# Fitting a nanobody to an alanine-rich helix

Alanine, whose side chain is a single methyl group, is the signature residue of this site on a YdhG-like domain-containing protein, recurring along one helix.

Target sequence: MADRGSKRSKATSAPPPPPKVKPSPNDSHDVVFFRRHADDDPNELAPGMAELESWPKSVRSKVTAVIAAVAGAPPMRFSGGGYWEAMKGDMKGWFEVRVDGPNREHFRLFCLLDYEAVDDNGDPVGKPYLTIIDGRRKAFKTTISAAEYAKVSALGDEYKRRNPRSVV

Starting nanobody: QVQLQESGGGLVQAGGSLRLSCAASGYTVSTLDHAWYRQAPGKEREFVAAILRGGDTLYADSVKGRFTISRDNAKNTVYLQMNSLKPEDTAVYYCAAYQLVNYRLYLYWGQGTQVTVSS

Here is the predicted structure of the unmutated complex.
Amino acid sequence: MADRGSKRSKATSAPPPPPKVKPSPNDSHDVVFFRRHADDDPNELAPGMAELESWPKSVRSKVTAVIAAVAGAPPMRFSGGGYWEAMKGDMKGWFEVRVDGPNREHFRLFCLLDYEAVDDNGDPVGKPYLTIIDGRRKAFKTTISAAEYAKVSALGDEYKRRNPRSVV
Amino acid sequence: QVQLQESGGGLVQAGGSLRLSCAASGYTVSTLDHAWYRQAPGKEREFVAAILRGGDTLYADSVKGRFTISRDNAKNTVYLQMNSLKPEDTAVYYCAAYQLVNYRLYLYWGQGTQVTVSS
Repeated sequence: MADRGSKRSKATSAPPPPPKVKPSPNDSHDVVFFRRHADDDPNELAPGMAELESWPKSVRSKVTAVIAAVAGAPPMRFSGGGYWEAMKGDMKGWFEVRVDGPNREHFRLFCLLDYEAVDDNGDPVGKPYLTIIDGRRKAFKTTISAAEYAKVSALGDEYKRRNPRSVV
Repeated sequence: QVQLQESGGGLVQAGGSLRLSCAASGYTVSTLDHAWYRQAPGKEREFVAAILRGGDTLYADSVKGRFTISRDNAKNTVYLQMNSLKPEDTAVYYCAAYQLVNYRLYLYWGQGTQVTVSS
């Protein structure tokens, strides 16, 4: 994200660049979508984006609002509503956006917080990422299977294997 | 340039009401999404409510049924109507404007307004 135009006032002419440092969990996060690298998927699918785009408009709007609120808080300081939860068990270290939709369905977007992303020069990116990896929809009173969670986790491993990250 | 100015905070007794205003300048309020956050002393910042460009709203569970976010395009202002206030609602309330453009989040914050709810 360009920290743009909201703060045009004063940057003086450039002193020497400071040493590059990793972004802090206390910084607002850039929202990015994992995109599968061409070496893993010649179609370069962005699974979380594809899922989100398939969801009802009302759900997409709510999910987008939750994501924006969490990213800006920042994520580790967001509390409220049950819309954003740290996951447990085999998915420890993951986060999910939780939104209900029409027709007695639950919607889940699976996210990672990434403080290790680098640019093309190998230097830390300027802001931490809130990375959307994948999503699922499910009927009321059903559960997402361990096999489905394993698929999400594998995409997370694929995302982490590359740096610079493969994102949109 | 996007600027946000909150007002309407103050001291109120439990059970009372306040309306916070977030006056926007430098842009047309209907072109961005907005949210209210709050932060009590020694606690983390907490999401309160959001209103999207299309008018859809989202609320934290702790405020559902008591708080209402709204927008008045003619006044270029976002509001938070807070009813049935409790001492635990005491916090500095921040207005934020945000948008997701080319999958990048842009965020703009106001300075905050203090709300104090006495028991």

Numbering runs sequentially along each chain, without an antibody scheme. At the start, the nanobody's framework and its CDR2 and CDR3 loops cover target A65, A68 and A69. Every structure and outcome here is a computer prediction, with nothing measured in a lab.

Each round makes replacements in the baseline, the best nanobody so far. They carry forward only when they improve on it.

## CDR2 and CDR3 around the helix

Problem: What does Y103F+L107A do? Binder Y103 rests on target M49, while L107 only grazes target M1 and G72.

Solution: Predicted affinity holds about level, so the baseline stays. The nanobody shifts, F103 meets target F33, M49 and E53, and the framework gains polar contacts, all without a net benefit.

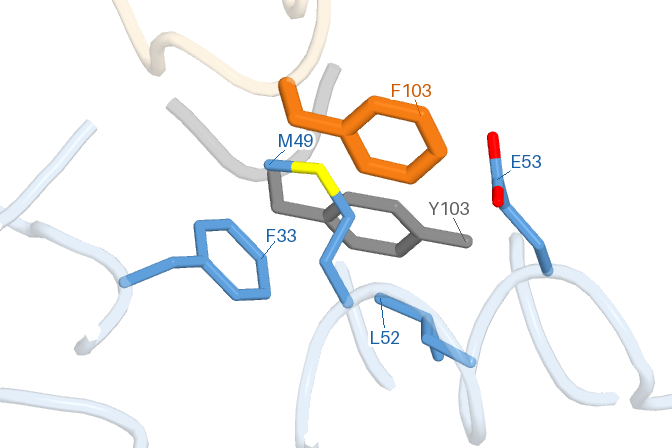
Y103F near target F33, M49, L52 and E53, with the old binder laid onto the new pose (old side chain gray, new one orange, target residues blue). Dashes in these pictures mark polar contacts in a single prediction; the description keeps to bonds found in a majority of the models.

Problem: Binder D56 has no lasting contact with the target. What happens with D56H?

Solution: The replacement is predicted to weaken binding, and no reliable pose emerges. Losing a negative charge near target K62 may matter, though the baseline's contacts do not show this.

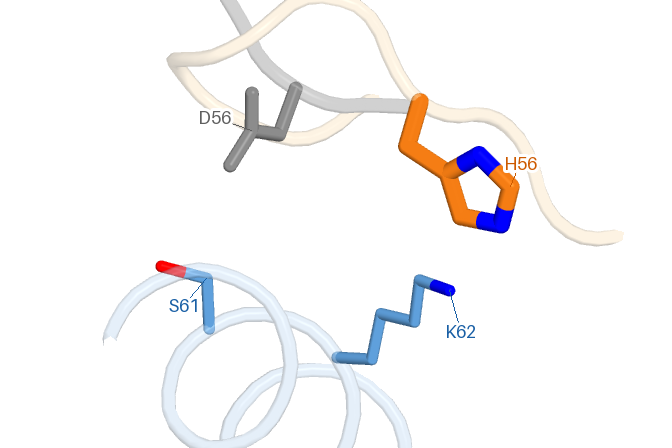
D56H with target S61 and K62.

Problem: How does L52I+L100W fare? Binder L52 lies against target A65, and L100 has no regular partner.

Solution: Predicted affinity rises sharply, making this the new baseline. In a shifted pose, I52 touches target K62 and A65, W100 covers target V31, T64 and I67, and framework R45 and W109 reach target G72. The broad indole ring plausibly bridges strand and helix, but this round cannot divide the credit.

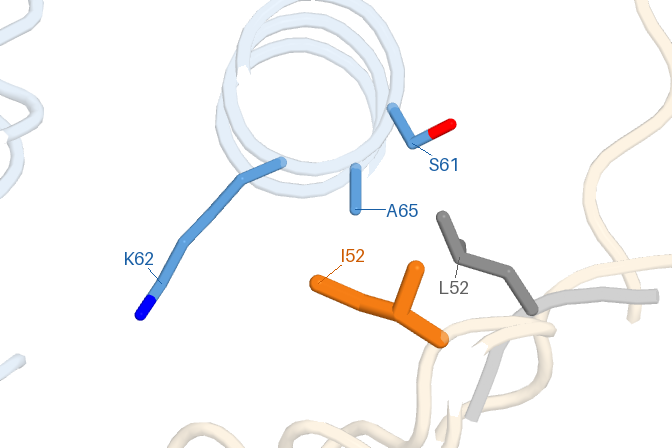
L52I with target S61, K62 and A65.

## The CDR3 face

Problem: What follows from G54S+Y98F+W100L? Binder G54 has no stable contact, Y98 touches target A68 and A69, and W100 covers target V31, T64 and I67.

Solution: The set is computed to be strongly unfavorable. S54 finds no partner, F98 sits on target A65 and A68, and L100 keeps only target T64. Reduced coverage at position 100 is one possible cause.

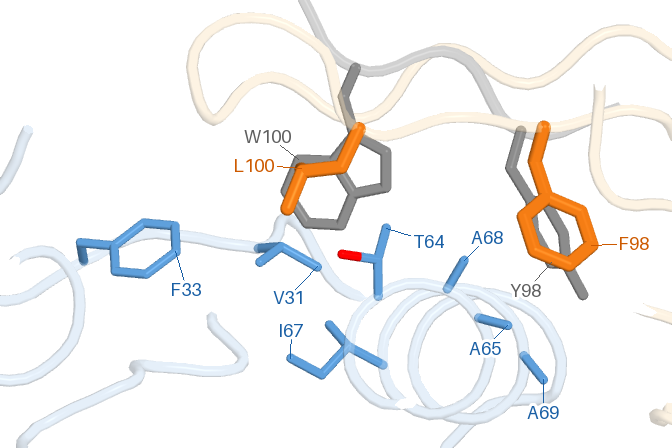
Y98F and W100L with target V31, F33, T64, A65, I67, A68 and A69.

Problem: What about W100L+Y103V+L105Y? Besides W100's patch, this involves Y103, which touches target F33 and M49 and hydrogen-bonds to E53, and L105, which lies on target V31 and A68.

Solution: Predicted affinity falls steeply. The nanobody cannot be placed with confidence, so there are no new contacts to apportion the blame.

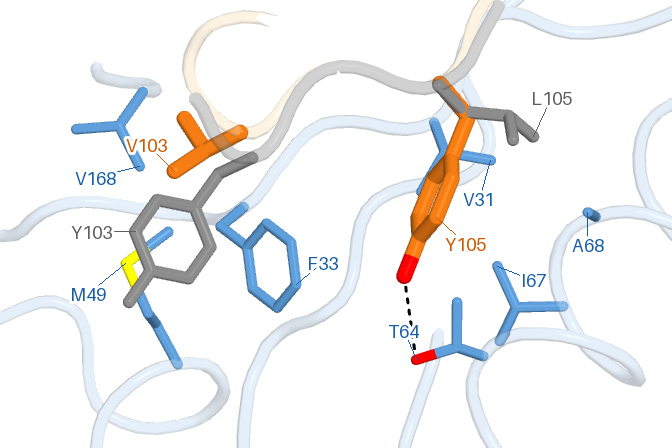
Y103V and L105Y with target residues including V31, F33, M49 and A68.

Problem: What does W100L do alone, where tryptophan spans target V31, T64 and I67?

Solution: It is predicted to weaken binding greatly. L100 holds no lasting contact, and although binder R53 gains a hydrogen bond to target S61, Y37, R45 and Y98 each lose an interaction. This isolates the tryptophan's contribution: leucine is hydrophobic too, but probably too small to span the patch and steady its neighbors.

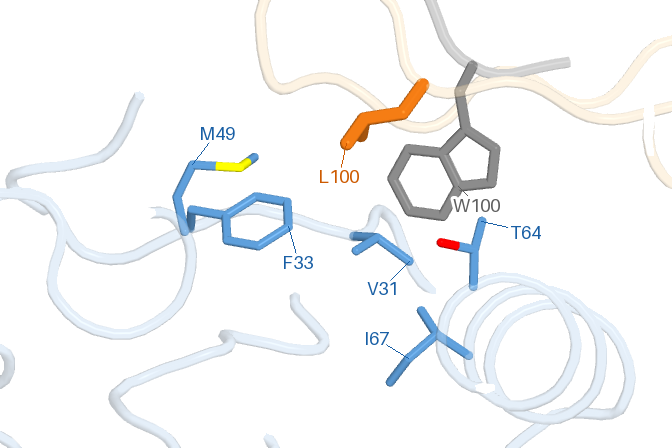
W100L with target V31, F33, M49, T64 and I67.

Problem: How does I52L+W100I compare? Binder I52 touches target K62 and A65, and W100 occupies its usual patch.

Solution: The pair is computed to be highly unfavorable. L52 keeps those partners and adds target S61, but I100 reaches only target T64, and some framework contacts vanish. Isoleucine seems to share leucine's limited reach at position 100.

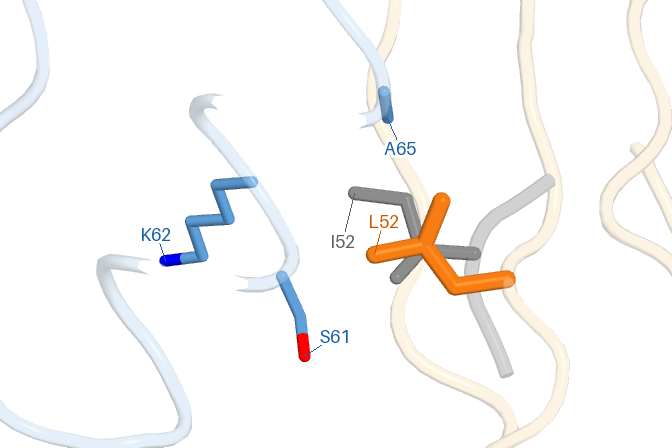
I52L with target S61, K62 and A65.

Problem: Binder Y98 rests on target A68 and A69. What comes of removing its hydroxyl with Y98F?

Solution: The replacement is predicted to strengthen binding and joins the baseline. F98 touches the same alanines, so contacts alone do not explain the gain. Their methyl groups cannot hydrogen-bond, and phenylalanine may avoid the cost of drawing a hydroxyl out of water.

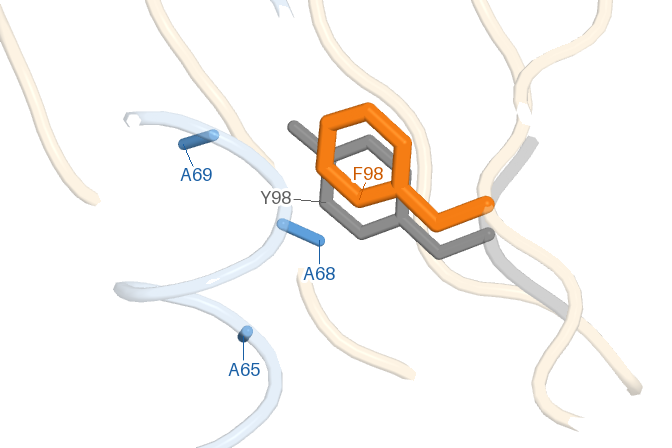
Y98F with target A65, A68 and A69.

Problem: With F98 in place, what does W100L do at target V31, T64 and I67?

Solution: Again, predicted affinity falls a long way. L100 merely brushes target T64, F98 trades target A69 for A65, and framework W109 leaves target G72. The revised loop apparently still depends on the large ring.

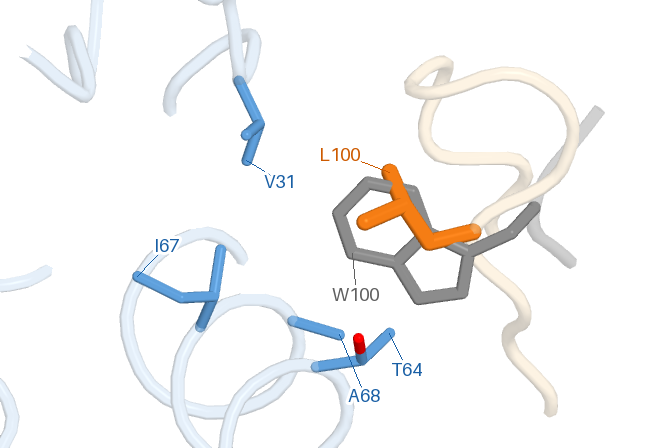
W100L with target V31, T64, I67 and A68.

## Both flanks of the helix

Problem: What is the effect of I52F+L107F? Binder I52 meets target K62 and A65, and L107 meets target G72.

Solution: Predicted binding is essentially unchanged, and the baseline stands. F107 spreads across target A68, A71 and G72, while F52 retains only target A65 and binder L58 loses target V66. Gains and losses may cancel.

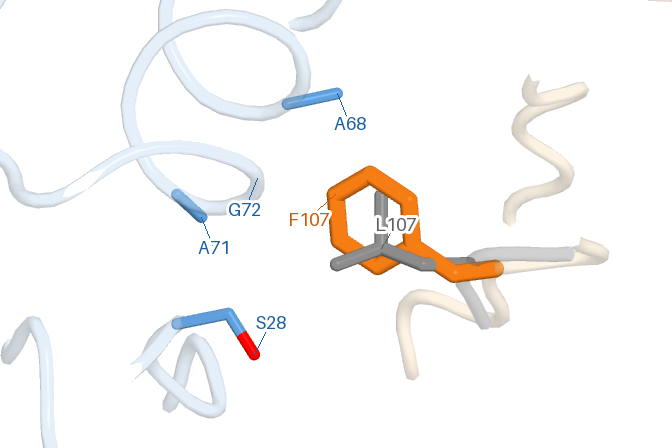
L107F with target S28, A68, A71 and G72.

Problem: Where does L58E+Y59Q+L105W lead? Binder L58 lies against target K62, V66 and Y83, Y59 skims the target's S79 to G81 loop, and L105 touches target V31 and A68.

Solution: The combination is computed to be very unfavorable, with no dependable pose. A charge beside target V66 or crowding at binder position 105 could be responsible, but neither is tested alone.

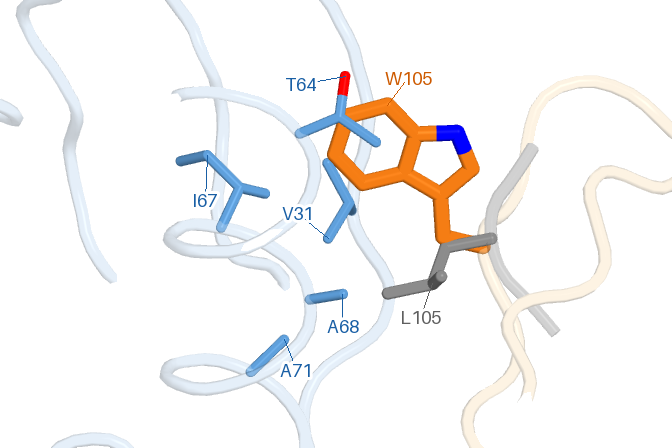
L105W with target V31, T64, I67, A68 and A71.

Problem: What does F98Y+Y103L+L105I bring? Binder F98 covers target A68 and A69, Y103 meets target F33, M49 and E53, and L105 touches target V31 and A68.

Solution: Together they are predicted to weaken binding markedly. Y98 keeps both alanines, but L103 holds only target M49, I105 holds only target V31, and W100 loses that valine. Thinner packing probably adds to the cost of restoring the hydroxyl at 98.

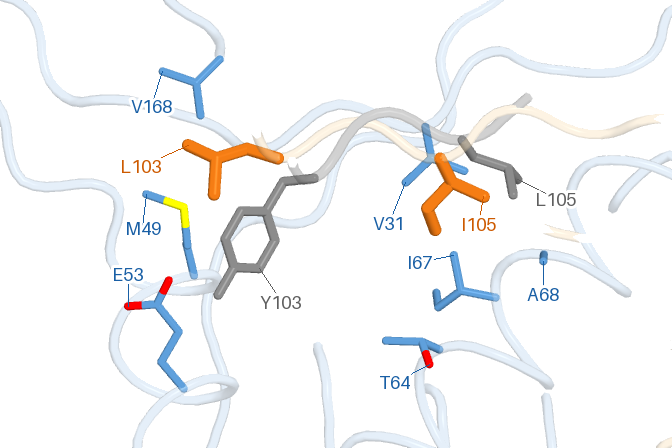
Y103L and L105I with target residues including V31, M49, E53 and A68.

Problem: Binder V101 has no consistent partner. What does V101R change?

Solution: Predicted affinity barely moves, and the baseline is retained. R101 also stays clear of the target, presumably facing water.

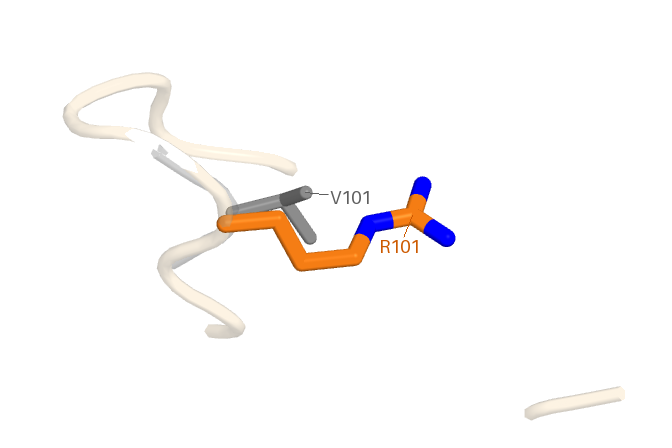
V101R, with no target residue close enough to draw.

Problem: How does L58W+W100R turn out? Binder L58 contacts target K62, V66 and Y83, and W100 contacts target V31, T64 and I67.

Solution: Predicted affinity falls heavily, and the pose is uncertain. Charged arginine likely suits the mostly nonpolar patch poorly, and tryptophan may be too bulky at 58, though the effects cannot be separated.

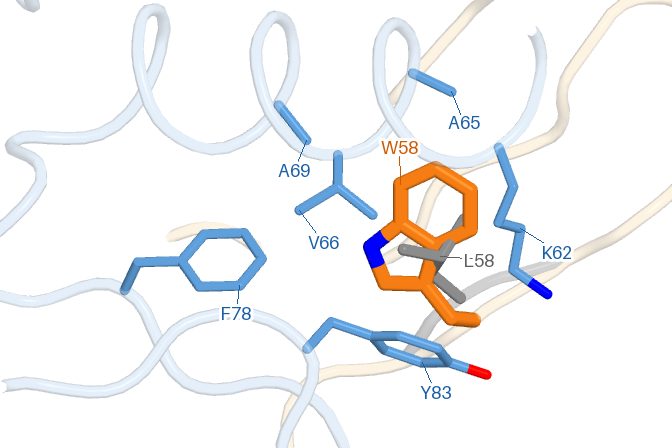
L58W, laid onto the earlier design's pose, with target K62, A65, V66, A69, F78 and Y83.

Problem: What results from F98M+W100S, which replaces the rings over target A68 and A69 and over target V31, T64 and I67?

Solution: This is computed to be strongly unfavorable. M98 still reaches both alanines, whereas S100 scarcely reaches target T64. That fits the other losses of tryptophan, although methionine may contribute.

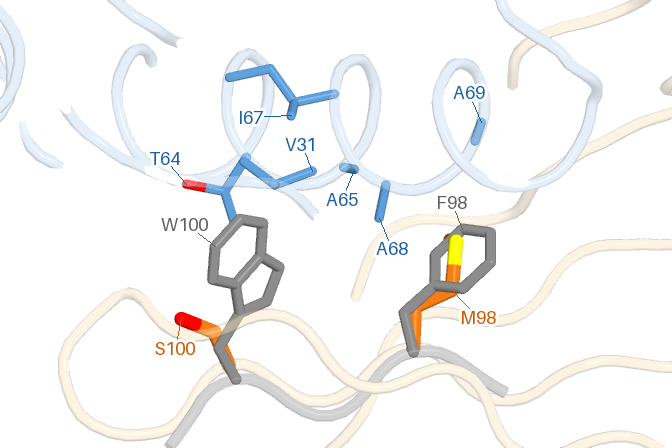
F98M and W100S with target V31, T64, A65, I67, A68 and A69.

## The second half of CDR3

Problem: What does V101R+Y106K+L107F do? Of the old residues, only L107 steadily touches the target, at G72.

Solution: Predicted affinity rises, and all three enter the baseline. F107 covers target A68 and G72, while R101 and K106 have no lasting partners. Framework Y37 moves its hydrogen bond from the backbone of target A69 to that of A68, and binder E44 bonds to target R77 in place of N26.

A flat ring may suit the surface left open by alanine and glycine. However, L107F brought no net gain alongside I52F, and Y106K is never tested alone, so the credit belongs to the set.

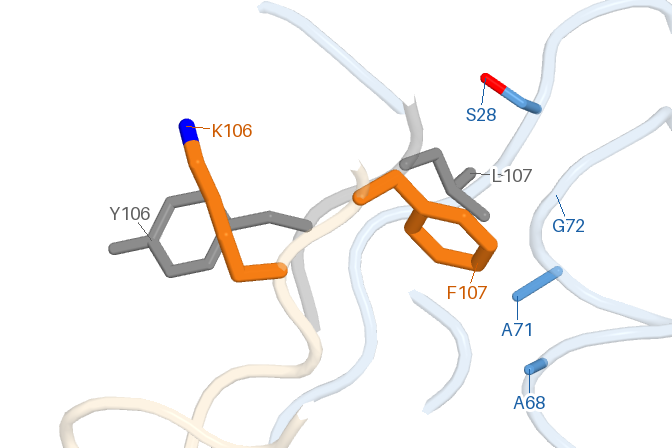
L107F and Y106K with target S28, A68, A71 and G72.

Problem: Binder R104 leans on target V32 and hydrogen-bonds to the backbone of target V168. What happens with R104F?

Solution: The replacement is predicted to weaken binding and is dropped. F104 makes no persistent contact, and framework interactions rearrange. Phenylalanine's side chain cannot donate the hydrogen bond, which probably releases a tether to the target's C-terminus.

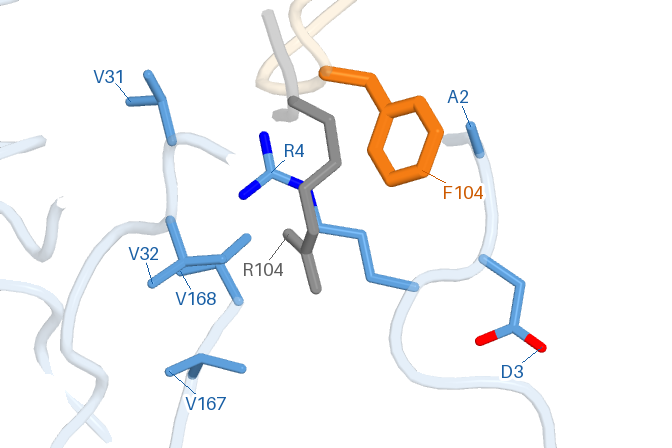
R104F with target residues including V31, V32, V167 and V168.

## The whole interface

The best design carries L52I+Y98F+L100W+V101R+Y106K+L107F, and its predicted binding is far stronger than at the start, with a confidently modelled interface.

Final nanobody: QVQLQESGGGLVQAGGSLRLSCAASGYTVSTLDHAWYRQAPGKEREFVAAIIRGGDTLYADSVKGRFTISRDNAKNTVYLQMNSLKPEDTAVYYCAAFQWRNYRLKFYWGQGTQVTVSS

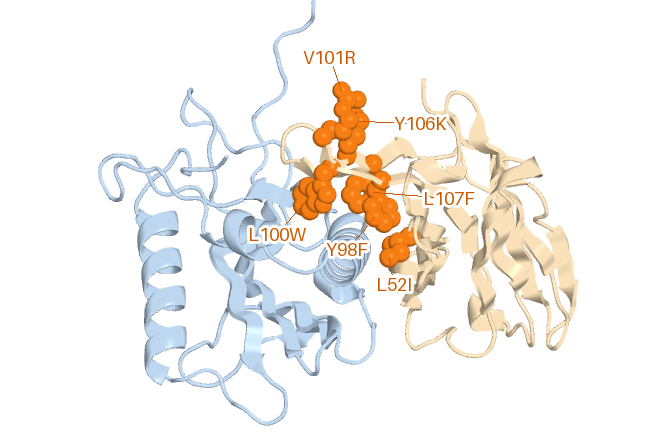
The final complex, with the target pale blue, the binder pale orange and side chains that differ from the start as orange spheres.

The predictions favor broad, nonpolar side chains over this target's alanine-rich helix. The clearest preference is tryptophan at binder position 100, which in the final model touches target V31 and F33 and hydrogen-bonds to T64. Phenylalanine is preferred to tyrosine at 98, over target A68, and arginine to phenylalanine at 104, by the target's C-terminus.

Combined replacements give more tentative support for an aromatic ring at binder positions 103 and 107 and leucine at 58 and 105. Binder D56 is worth keeping, and ends in a salt bridge with target K62. Framework Y37, R45 and D61 hydrogen-bond to the target's backbone, while framework F47 covers target A69 and F78, and binder E46 pairs with target R77.

On these predictions, a binder should avoid smaller or charged residues at 100, a hydroxyl at 98, and the loss of the charged side chains at 56 and 104 that flank its hydrophobic center.